The target is elongation factor Ts from Eubacteriales.

Target sequence: MLATHMGGKIGVLVDVETDVVNDAVKEMAKNVAMQIAALKPQYTSDSEVSAEYIEYEKEILMAQIQNDPKESQKPAKVIEGMITGRIKKELKEICLLDQTYVKAEDGKQSVAKYVERVAKENGAKITVKGFVRYETGDGIEKKEENFAEEVAKQMEN

Starting minibinder sequence: NEEFERILRRLEARLSQAAEMLMKMYEAYERMAENAEEGGEEAREILAEFLRKIKRDMKEYRKLKAVVLRMRARR

Here is the predicted structure of the unmutated complex.
């Protein structure tokens, strides 16, 4: 089934595979679409995140640590632990299923646990297959355009 | 010299990540578009806007790729 959410300049479409389609499952799918709109995940699950992406993020974090006089003085093993912890936190934020569900009554339940609970309560097998999200006027596109143009100008000289 | 190589490495990583993301966006679009012909008007509108996003991001990807290729040629 496909669930939609449109609000302001944001649109979300989520693909929910389910063998049971009732009002409870439909509401869950709408809530997941609203989660995606609000929390802007890049991936559905952490299994979609490439090793290349992880290594790139580690490289950025290492450079940040090396530019901080206090942090760069720490032992290599401590720095490795800091990077590992920051990567784990980032993955939790960018992977939909690992995010804290914004409507969780306890403020702690993950989106994955929310979907599991609805599946169990309704005798359903539910899988979030994927989603698309757009936001009109997205600043990411403008940022990349300016950066590429600046580098191109330097290369022309 | 070290600065040039560091910038090039950064841009190469960005290019690889952008390529990966674009492939995932096209895959998601194609999968959902099959159902959208049978879906509601809202789903079709969302997919049309998402396709426009893919096209814009592809333009930025091509610009970044051109920059990376020029830098590689000057190594």
């Amino acid at each position: 089934m496909l669930a939609t959410h449109m609000g302001g300049k944001i649109g979300v479409l989520v693909d929910v595979e389910t063998d049971v389609v009732n009002d409870a499952v439909k509401e869950m799918a709408k809530n997941v679409a609203m989660q995606i709109a609000a929390l802007k995940p890049q991936y559905t699950s952490d299994s979609e995140v490439s090793a290349e992406y992880i290594e790139y993020e580690k490289e950025i974090l290492m450079a940040q640590i090396q530019n901080d006089p206090k942090e760069s003085q720490k032992p290599a093993k401590v720095i490795e632990g800091m990077i590992t912890g920051r990567i784990k936190k980032e993955l939790k934020e960018i992977c939909l299923l690992d995010q804290t569900y914004v409507k969780a009554e306890d403020g702690k339940q993950s989106v994955a646990k929310y979907v599991e609970r609805v599946a169990k309560e309704n005798g359903a097998k539910i899988t979030v297959k994927g989603f698309v999200r757009y936001e009109t006027g997205d600043g990411i596109e403008k940022k990349e355009e300016n950066f590429a143009e600046e580098v191109a100008k330097q290369m022309e000289n | 010299n070290e600065e040039f190589e560091r910038i090039l490495r950064r841009l190469e990583a960005r290019l690889s990540q952008a390529a990966e993301m674009l492939m995932k966006m096209y895959e998601a679009y194609e999968r959902m578009a099959e159902n959208a012909e049978e879906g509601g008007e809202e789903a079709r509108e969302i997919l049309a806007e998402f396709l426009r996003k893919i096209k814009r991001d592809m333009k930025e990807y091509r610009k970044l790729k051109a920059v990376v290729l020029r830098m590689r040629a000057r190594r």

All structures and binding outcomes described here are computed predictions, and none comes from a measurement.

## Mutant 1

Binder Y29, in helix 1, grazes target V132, and binder K53, in helix 2, rests against target Y134. How does Y29->R/K53->E compare with the starting design?

Result: It ranks far lower, and the starting design stays. The mutant cannot be placed on the target with confidence. Glutamate may cover the Y134 ring less well than lysine's long chain, but either substitution could be responsible.

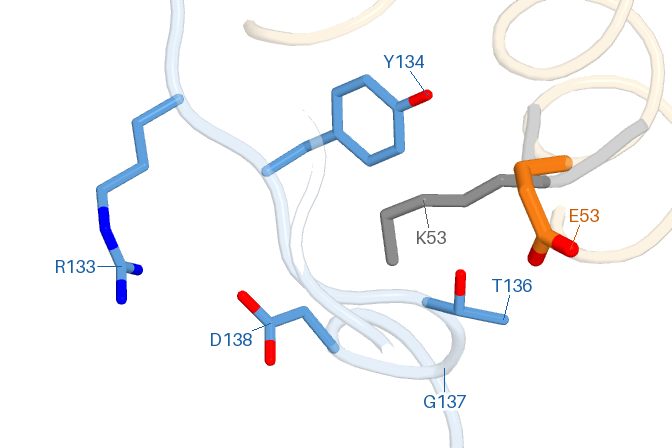
Binder K53->E near target R133, Y134 and T136, with the old side chain gray, the new one orange and target residues blue. Only one of the repeated predictions is pictured each time, with dashes for its possible hydrogen bonds; some don't hold up in repeat predictions, and the text doesn't count them.

## Mutant 2

Binder M32, in helix 1, lies across the target's strands at L13 to D15 and G130 to V132. Binder F50, in helix 2, also meets V132. What does M32->R/F50->W do?

Result: The pair is computed to be strongly unfavorable and is dropped. No reliable pose emerges. Burying a charge at 32 or crowding a larger ring into 50 could each spoil this largely nonpolar patch.

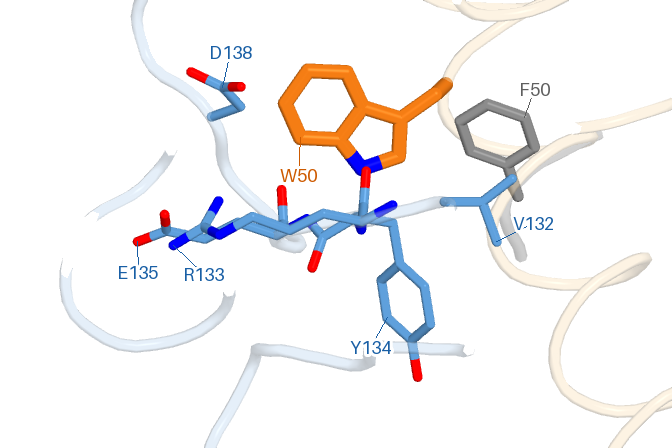
Binder F50->W, overlaid on the earlier pose, near target V132, R133 and Y134.

## Mutant 3

In helix 2, binder E42 hydrogen-bonds to target T4 and lies against both T4 and M6. Is E42->Y expected to help or hurt?

Result: It is expected to hurt badly and is not kept. The binder's placement becomes uncertain. A bulky, rigid ring probably cannot reproduce glutamate's fit and hydrogen bond along this strand.

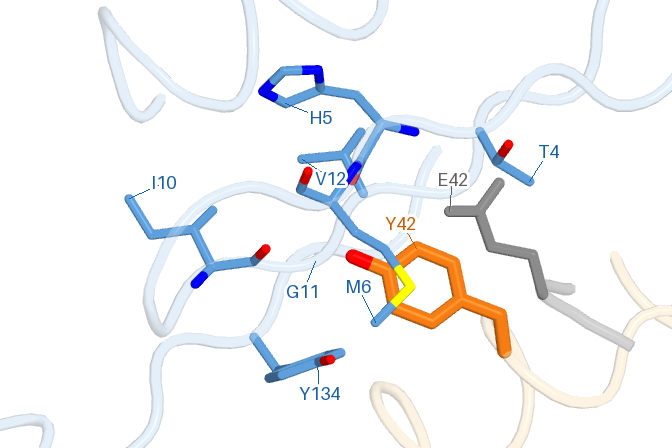
Binder E42->Y, overlaid on the earlier pose, near target T4, H5 and M6.

## Mutant 4

Binder A13, in helix 1, touches Y56 on a target helix. How does A13->L fare?

Result: This mutant outperforms the start in silico and becomes the best design so far. Leucine keeps the contact with target Y56 and also reaches E59. It likely buries surface that alanine's methyl group is too short to cover.

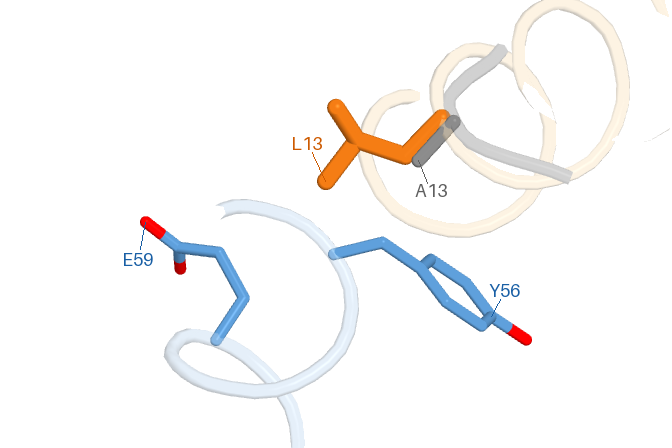
Binder A13->L with target Y56 and E59.

## Mutant 5

Binder Y29 makes only glancing contact with target V132. What follows from Y29->K alone?

Result: The mutant is a poorer predicted binder, so tyrosine stays. Lysine grazes V132 too, and binder N35 gains contact with target L2, so the contacts do not explain the drop. The ring might support the binder's own fold, which would also fit the outcome with arginine here in mutant 1.

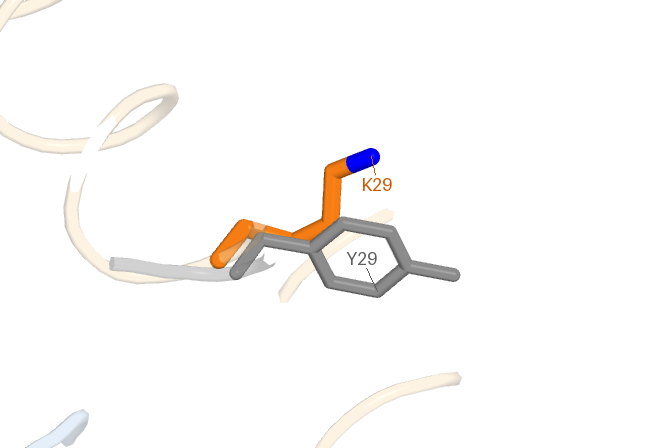
Binder Y29->K, with no target residue near enough to draw.

## Mutant 6

Binder N35, in helix 1, brushes target L2, while binder E49, in helix 2, leans on target Y134. Where does N35->R/E49->Q rank?

Result: It ranks higher, and both substitutions are carried forward. R35 lies along target L2 and forms a salt bridge with target D15, while Q49 stays on Y134. Binder E38 also gains contact with L2, though binder M32 loses target V14. Arginine's reach and charge offer a plausible explanation, but neither substitution is tested alone.

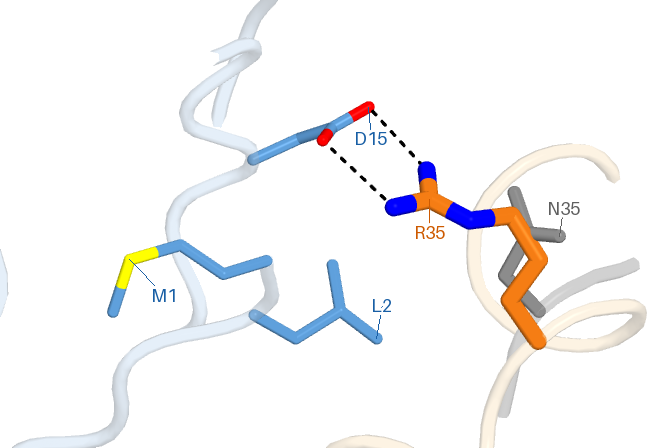
Binder N35->R with target M1, L2 and D15.

## Mutant 7

In helix 2, binder E45 contacts target M6, and binder R74 rests on target M155 and hydrogen-bonds to its backbone. What is the effect of E45->M/R74->I?

Result: The ranking hardly moves, and neither substitution is kept. M45 only skims target M6, and I74 touches M155 without the hydrogen bond. Placing nonpolar side chains beside these methionines seems to bring no net gain.

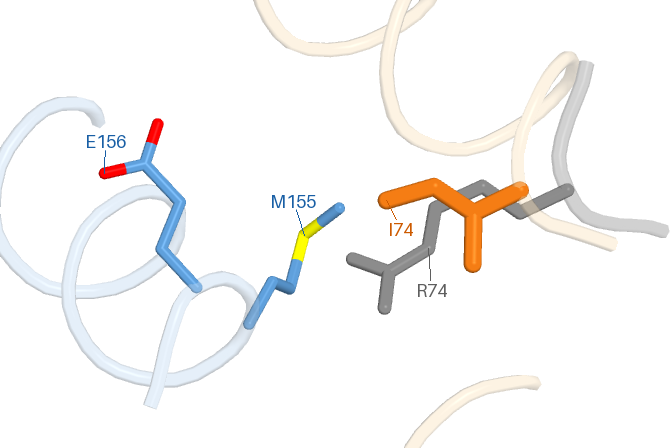
Binder R74->I with target M155 and E156.

## Mutant 8

Binder A28, in helix 1, just reaches F131 and V132 on a target strand. Is A28->N computed to be favorable or unfavorable?

Result: It is computed to be favorable and joins the best design so far. Asparagine hydrogen-bonds to the backbone of target F131. Binder R31 gains contact with target K129, and binder M32 with target L2 and D15, while binder V67 loses target A148. The short amide probably satisfies an exposed backbone group and helps seat the helix.

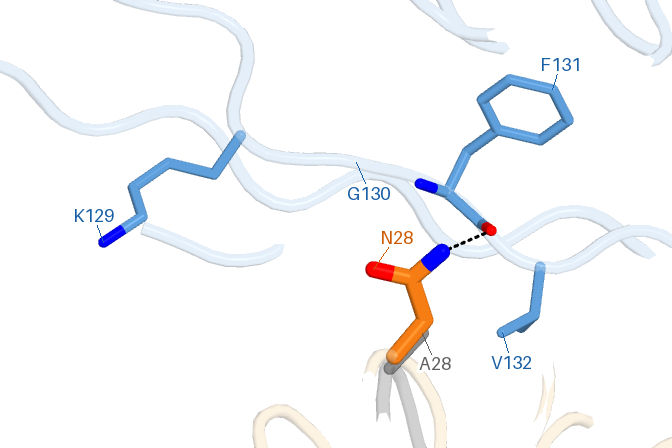
Binder A28->N with target K129, G130, F131 and V132.

## Mutant 9

Binder I46, in helix 2, nestles among target strand residues T4, M6, G11, V12 and Y134. How does I46->L perform?

Result: It underperforms in silico by a wide margin, so isoleucine remains. Leucine keeps most of the same neighbors, trading target V12 for L13, which hardly explains so large a drop. The site may need the particular shape of isoleucine, which branches nearer the backbone.

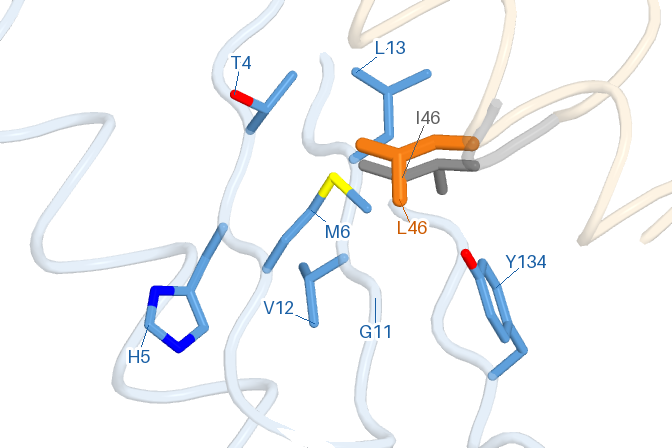
Binder I46->L among target T4, M6, G11, V12, L13 and Y134.

## Mutant 10

Binder R74, near the end of helix 2, hydrogen-bonds to the backbone of target M155. What happens with R74->M?

Result: The mutant ranks about level with the best design so far and is set aside. Methionine lies against M155 in place of the hydrogen bond. As with isoleucine in mutant 7, nonpolar contact seems an adequate replacement, or this position simply matters little.

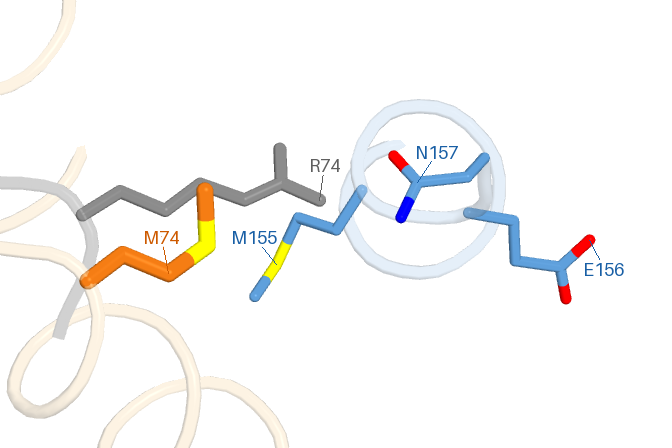
Binder R74->M with target M155, E156 and N157.

## Mutant 11

In helix 2, binder E45 now only brushes target M6, and binder R70 lightly touches target A152 and E156. How does E45->L/R70->H turn out?

Result: This is a far poorer predicted binder, and it is discarded. The binder shifts on the target: L45 has no stable partner, H70 grazes target E52, and binder R9 loses its salt bridge to target E59. The rearrangement may account for the drop, though this mutant alone cannot show which substitution causes it.

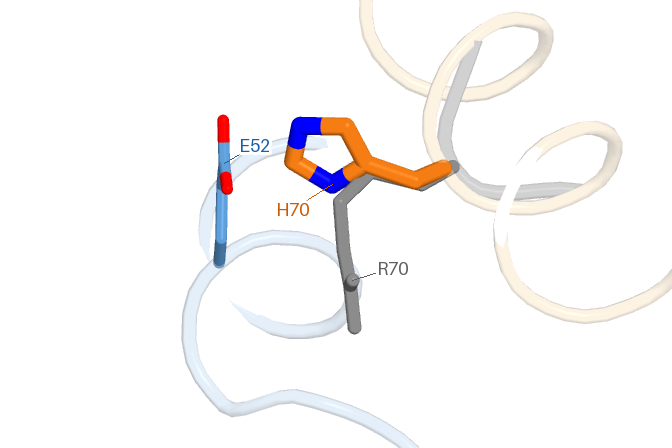
Binder R70->H near target E52, with the old binder overlaid on the new pose.

## Mutant 12

Binder E20, in helix 1, makes slight contact with S50 in a target loop. What does the charge reversal E20->K do?

Result: It is computed to be roughly neutral, and glutamate stays. Lysine forms a salt bridge with target E52. Such a pair may add little if it is exposed, because water already solvates both charges well.

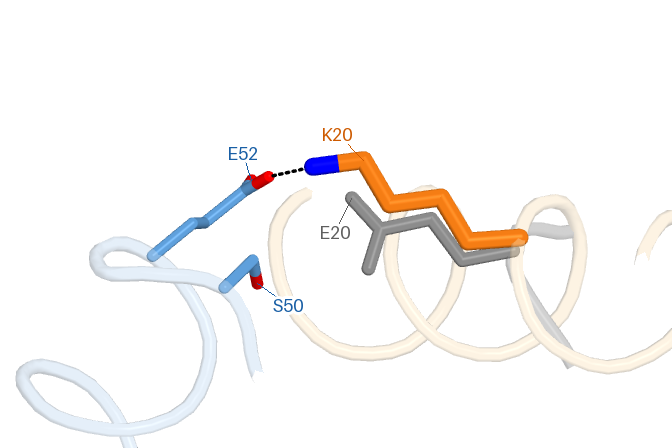
Binder E20->K with target S50 and E52.

## Mutant 13

Binder R9, in helix 1, forms a salt bridge with target E59, and binder R70 skims target A152 and E156. Where does R9->W/R70->Y rank?

Result: It ranks far lower, and both arginines are retained. The pose moves, leaving W9 without a lasting contact and Y70 brushing target E52. Binder R31 loses target D15 and K129, and binder M32 loses target L2. Removing positive charges near acidic target residues may be the cost. Mutant 11 also replaces R70 and shifts, which casts suspicion on that position.

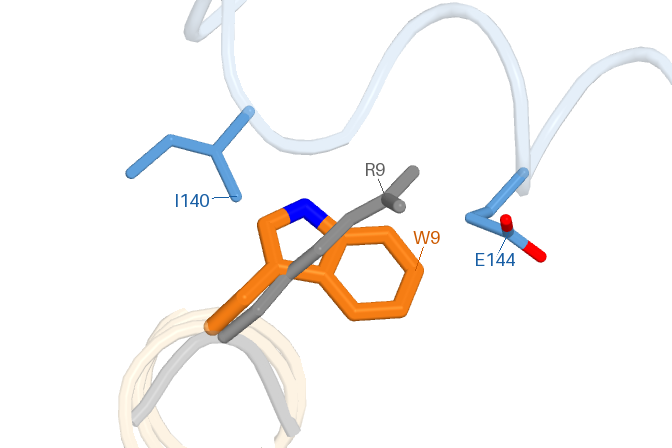
Binder R9->W near target I140 and E144, with the old binder overlaid on the new pose.

## Mutant 14

Binder E45 is in light contact with target M6. What is expected of E45->L by itself?

Result: It is expected to make little difference and is not adopted. Leucine finds no consistent partner, while binder V67 regains target A148. The large drop in mutant 11 therefore probably comes from R70->H, alone or in combination with this substitution.

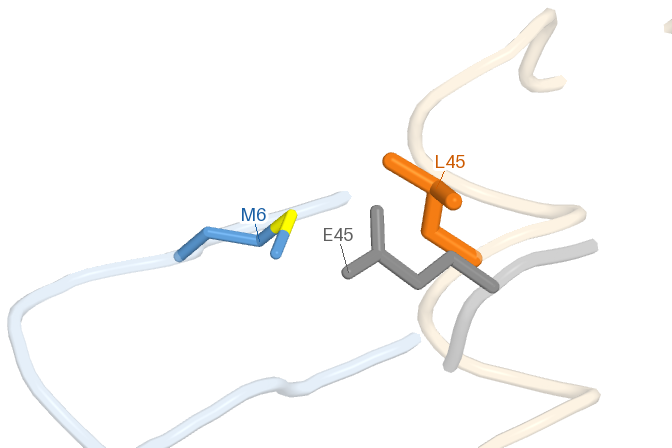
Binder E45->L with target M6.

## Mutant 15

Binder E60, in helix 2, sits close to another negative charge, target E145. How does E60->H compare with the best design so far?

Result: The two perform about equally in silico, so nothing is carried forward. Histidine contacts target E141 and E145 and hydrogen-bonds to the E141 backbone, and binder K63 gains a salt bridge with E145. These added contacts do not explain the flat outcome; this region may contribute little.

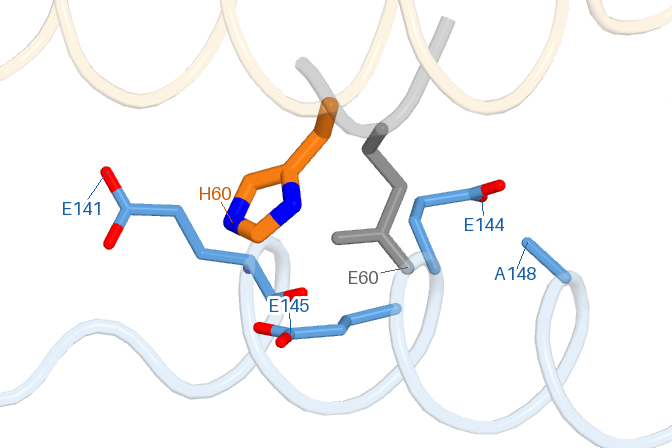
Binder E60->H with target E141, E144, E145 and A148.

## Mutant 16

Binder E60 remains near target E145, and one helical turn along, binder K63 forms a salt bridge with target E149. What comes of E60->Q/K63->R?

Result: The rank is essentially unchanged, and the pair is left behind. Q60 rests on target E145 without the charge repulsion, but R63 only grazes E149. A gain and a loss may cancel, or both may be small.

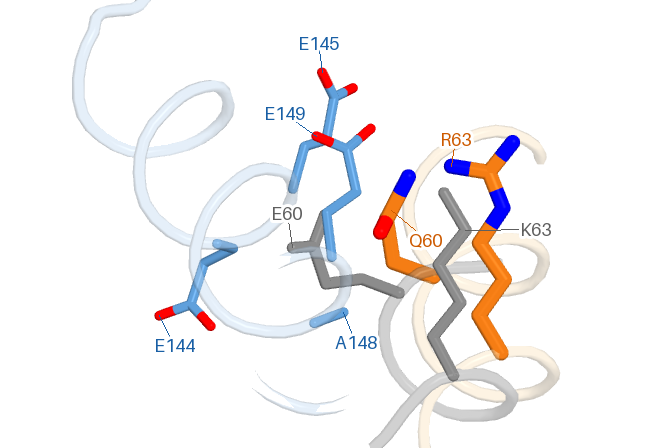
Binder E60->Q/K63->R with target E144, E145, A148 and E149.

## Mutant 17

Binder Q17, in helix 1, lies against Y53 on a target helix, and binder E60 faces the like charge of target E145. How does Q17->I/E60->Q fare?

Result: It is a better predicted binder, and both substitutions are kept. I17 contacts target E52, Y53 and Y56, while Q60 just brushes target E144. Binder R9 switches its salt bridge from target E59 to E55, which binder L13 now also touches. Isoleucine's nonpolar fit against the tyrosines is the likelier cause, since mutants 15 and 16 replace E60 without benefit, but Q17->I is never tested alone.

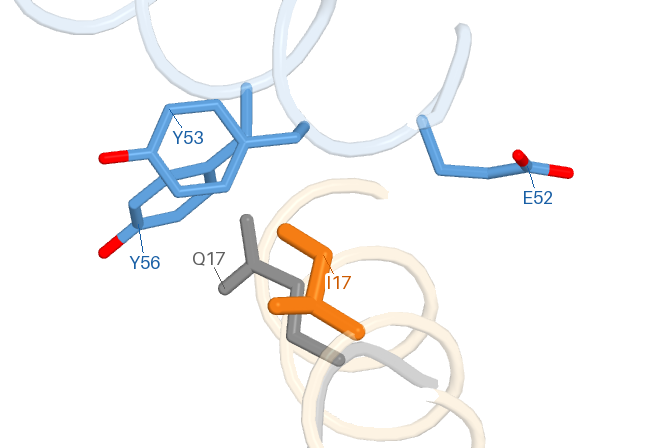
Binder Q17->I with target E52, Y53 and Y56.

## What the predictions favor

The best design overall is mutant 17, which carries A13->L/Q17->I/A28->N/N35->R/E49->Q/E60->Q and ranks far higher than the start in silico.

Final sequence: NEEFERILRRLELRLSIAAEMLMKMYENYERMAERAEEGGEEAREILAQFLRKIKRDMKQYRKLKAVVLRMRARR

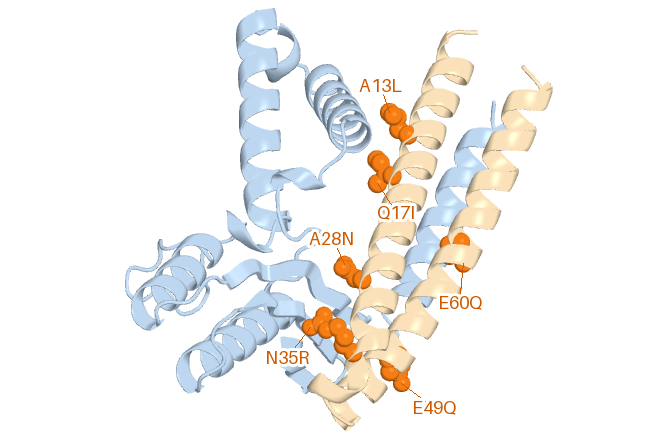
The whole final complex, with the target pale blue, the binder pale orange and side chains that differ from the start as orange spheres.

The predictions favor a binder that grips two parts of this target. Against the target helix bearing Y53 and Y56, they favor branched nonpolar side chains: leucine at binder position 13 and probably isoleucine at 17, with binder R9 pairing with a nearby target glutamate.

On the target's strands, they favor a closely fitted nonpolar core of binder M32, I46 and F50, ringed by polar contacts. These include asparagine at 28 for the target F131 backbone, glutamate at 42 for target T4 and, probably, arginine at 35 for target L2 and D15. Binder Q49 and K53 cover target Y134.

Within the binder, the predictions argue against leucine at 46, tyrosine at 42 and lysine at 29. On evidence from pairs only, they also disfavor replacing R70, as well as M32->R/F50->W and Y29->R/K53->E. The substitutions tried at 20, 45, 60, 63 and 74 show no clear benefit of their own, even when they add a salt bridge or hydrogen bond.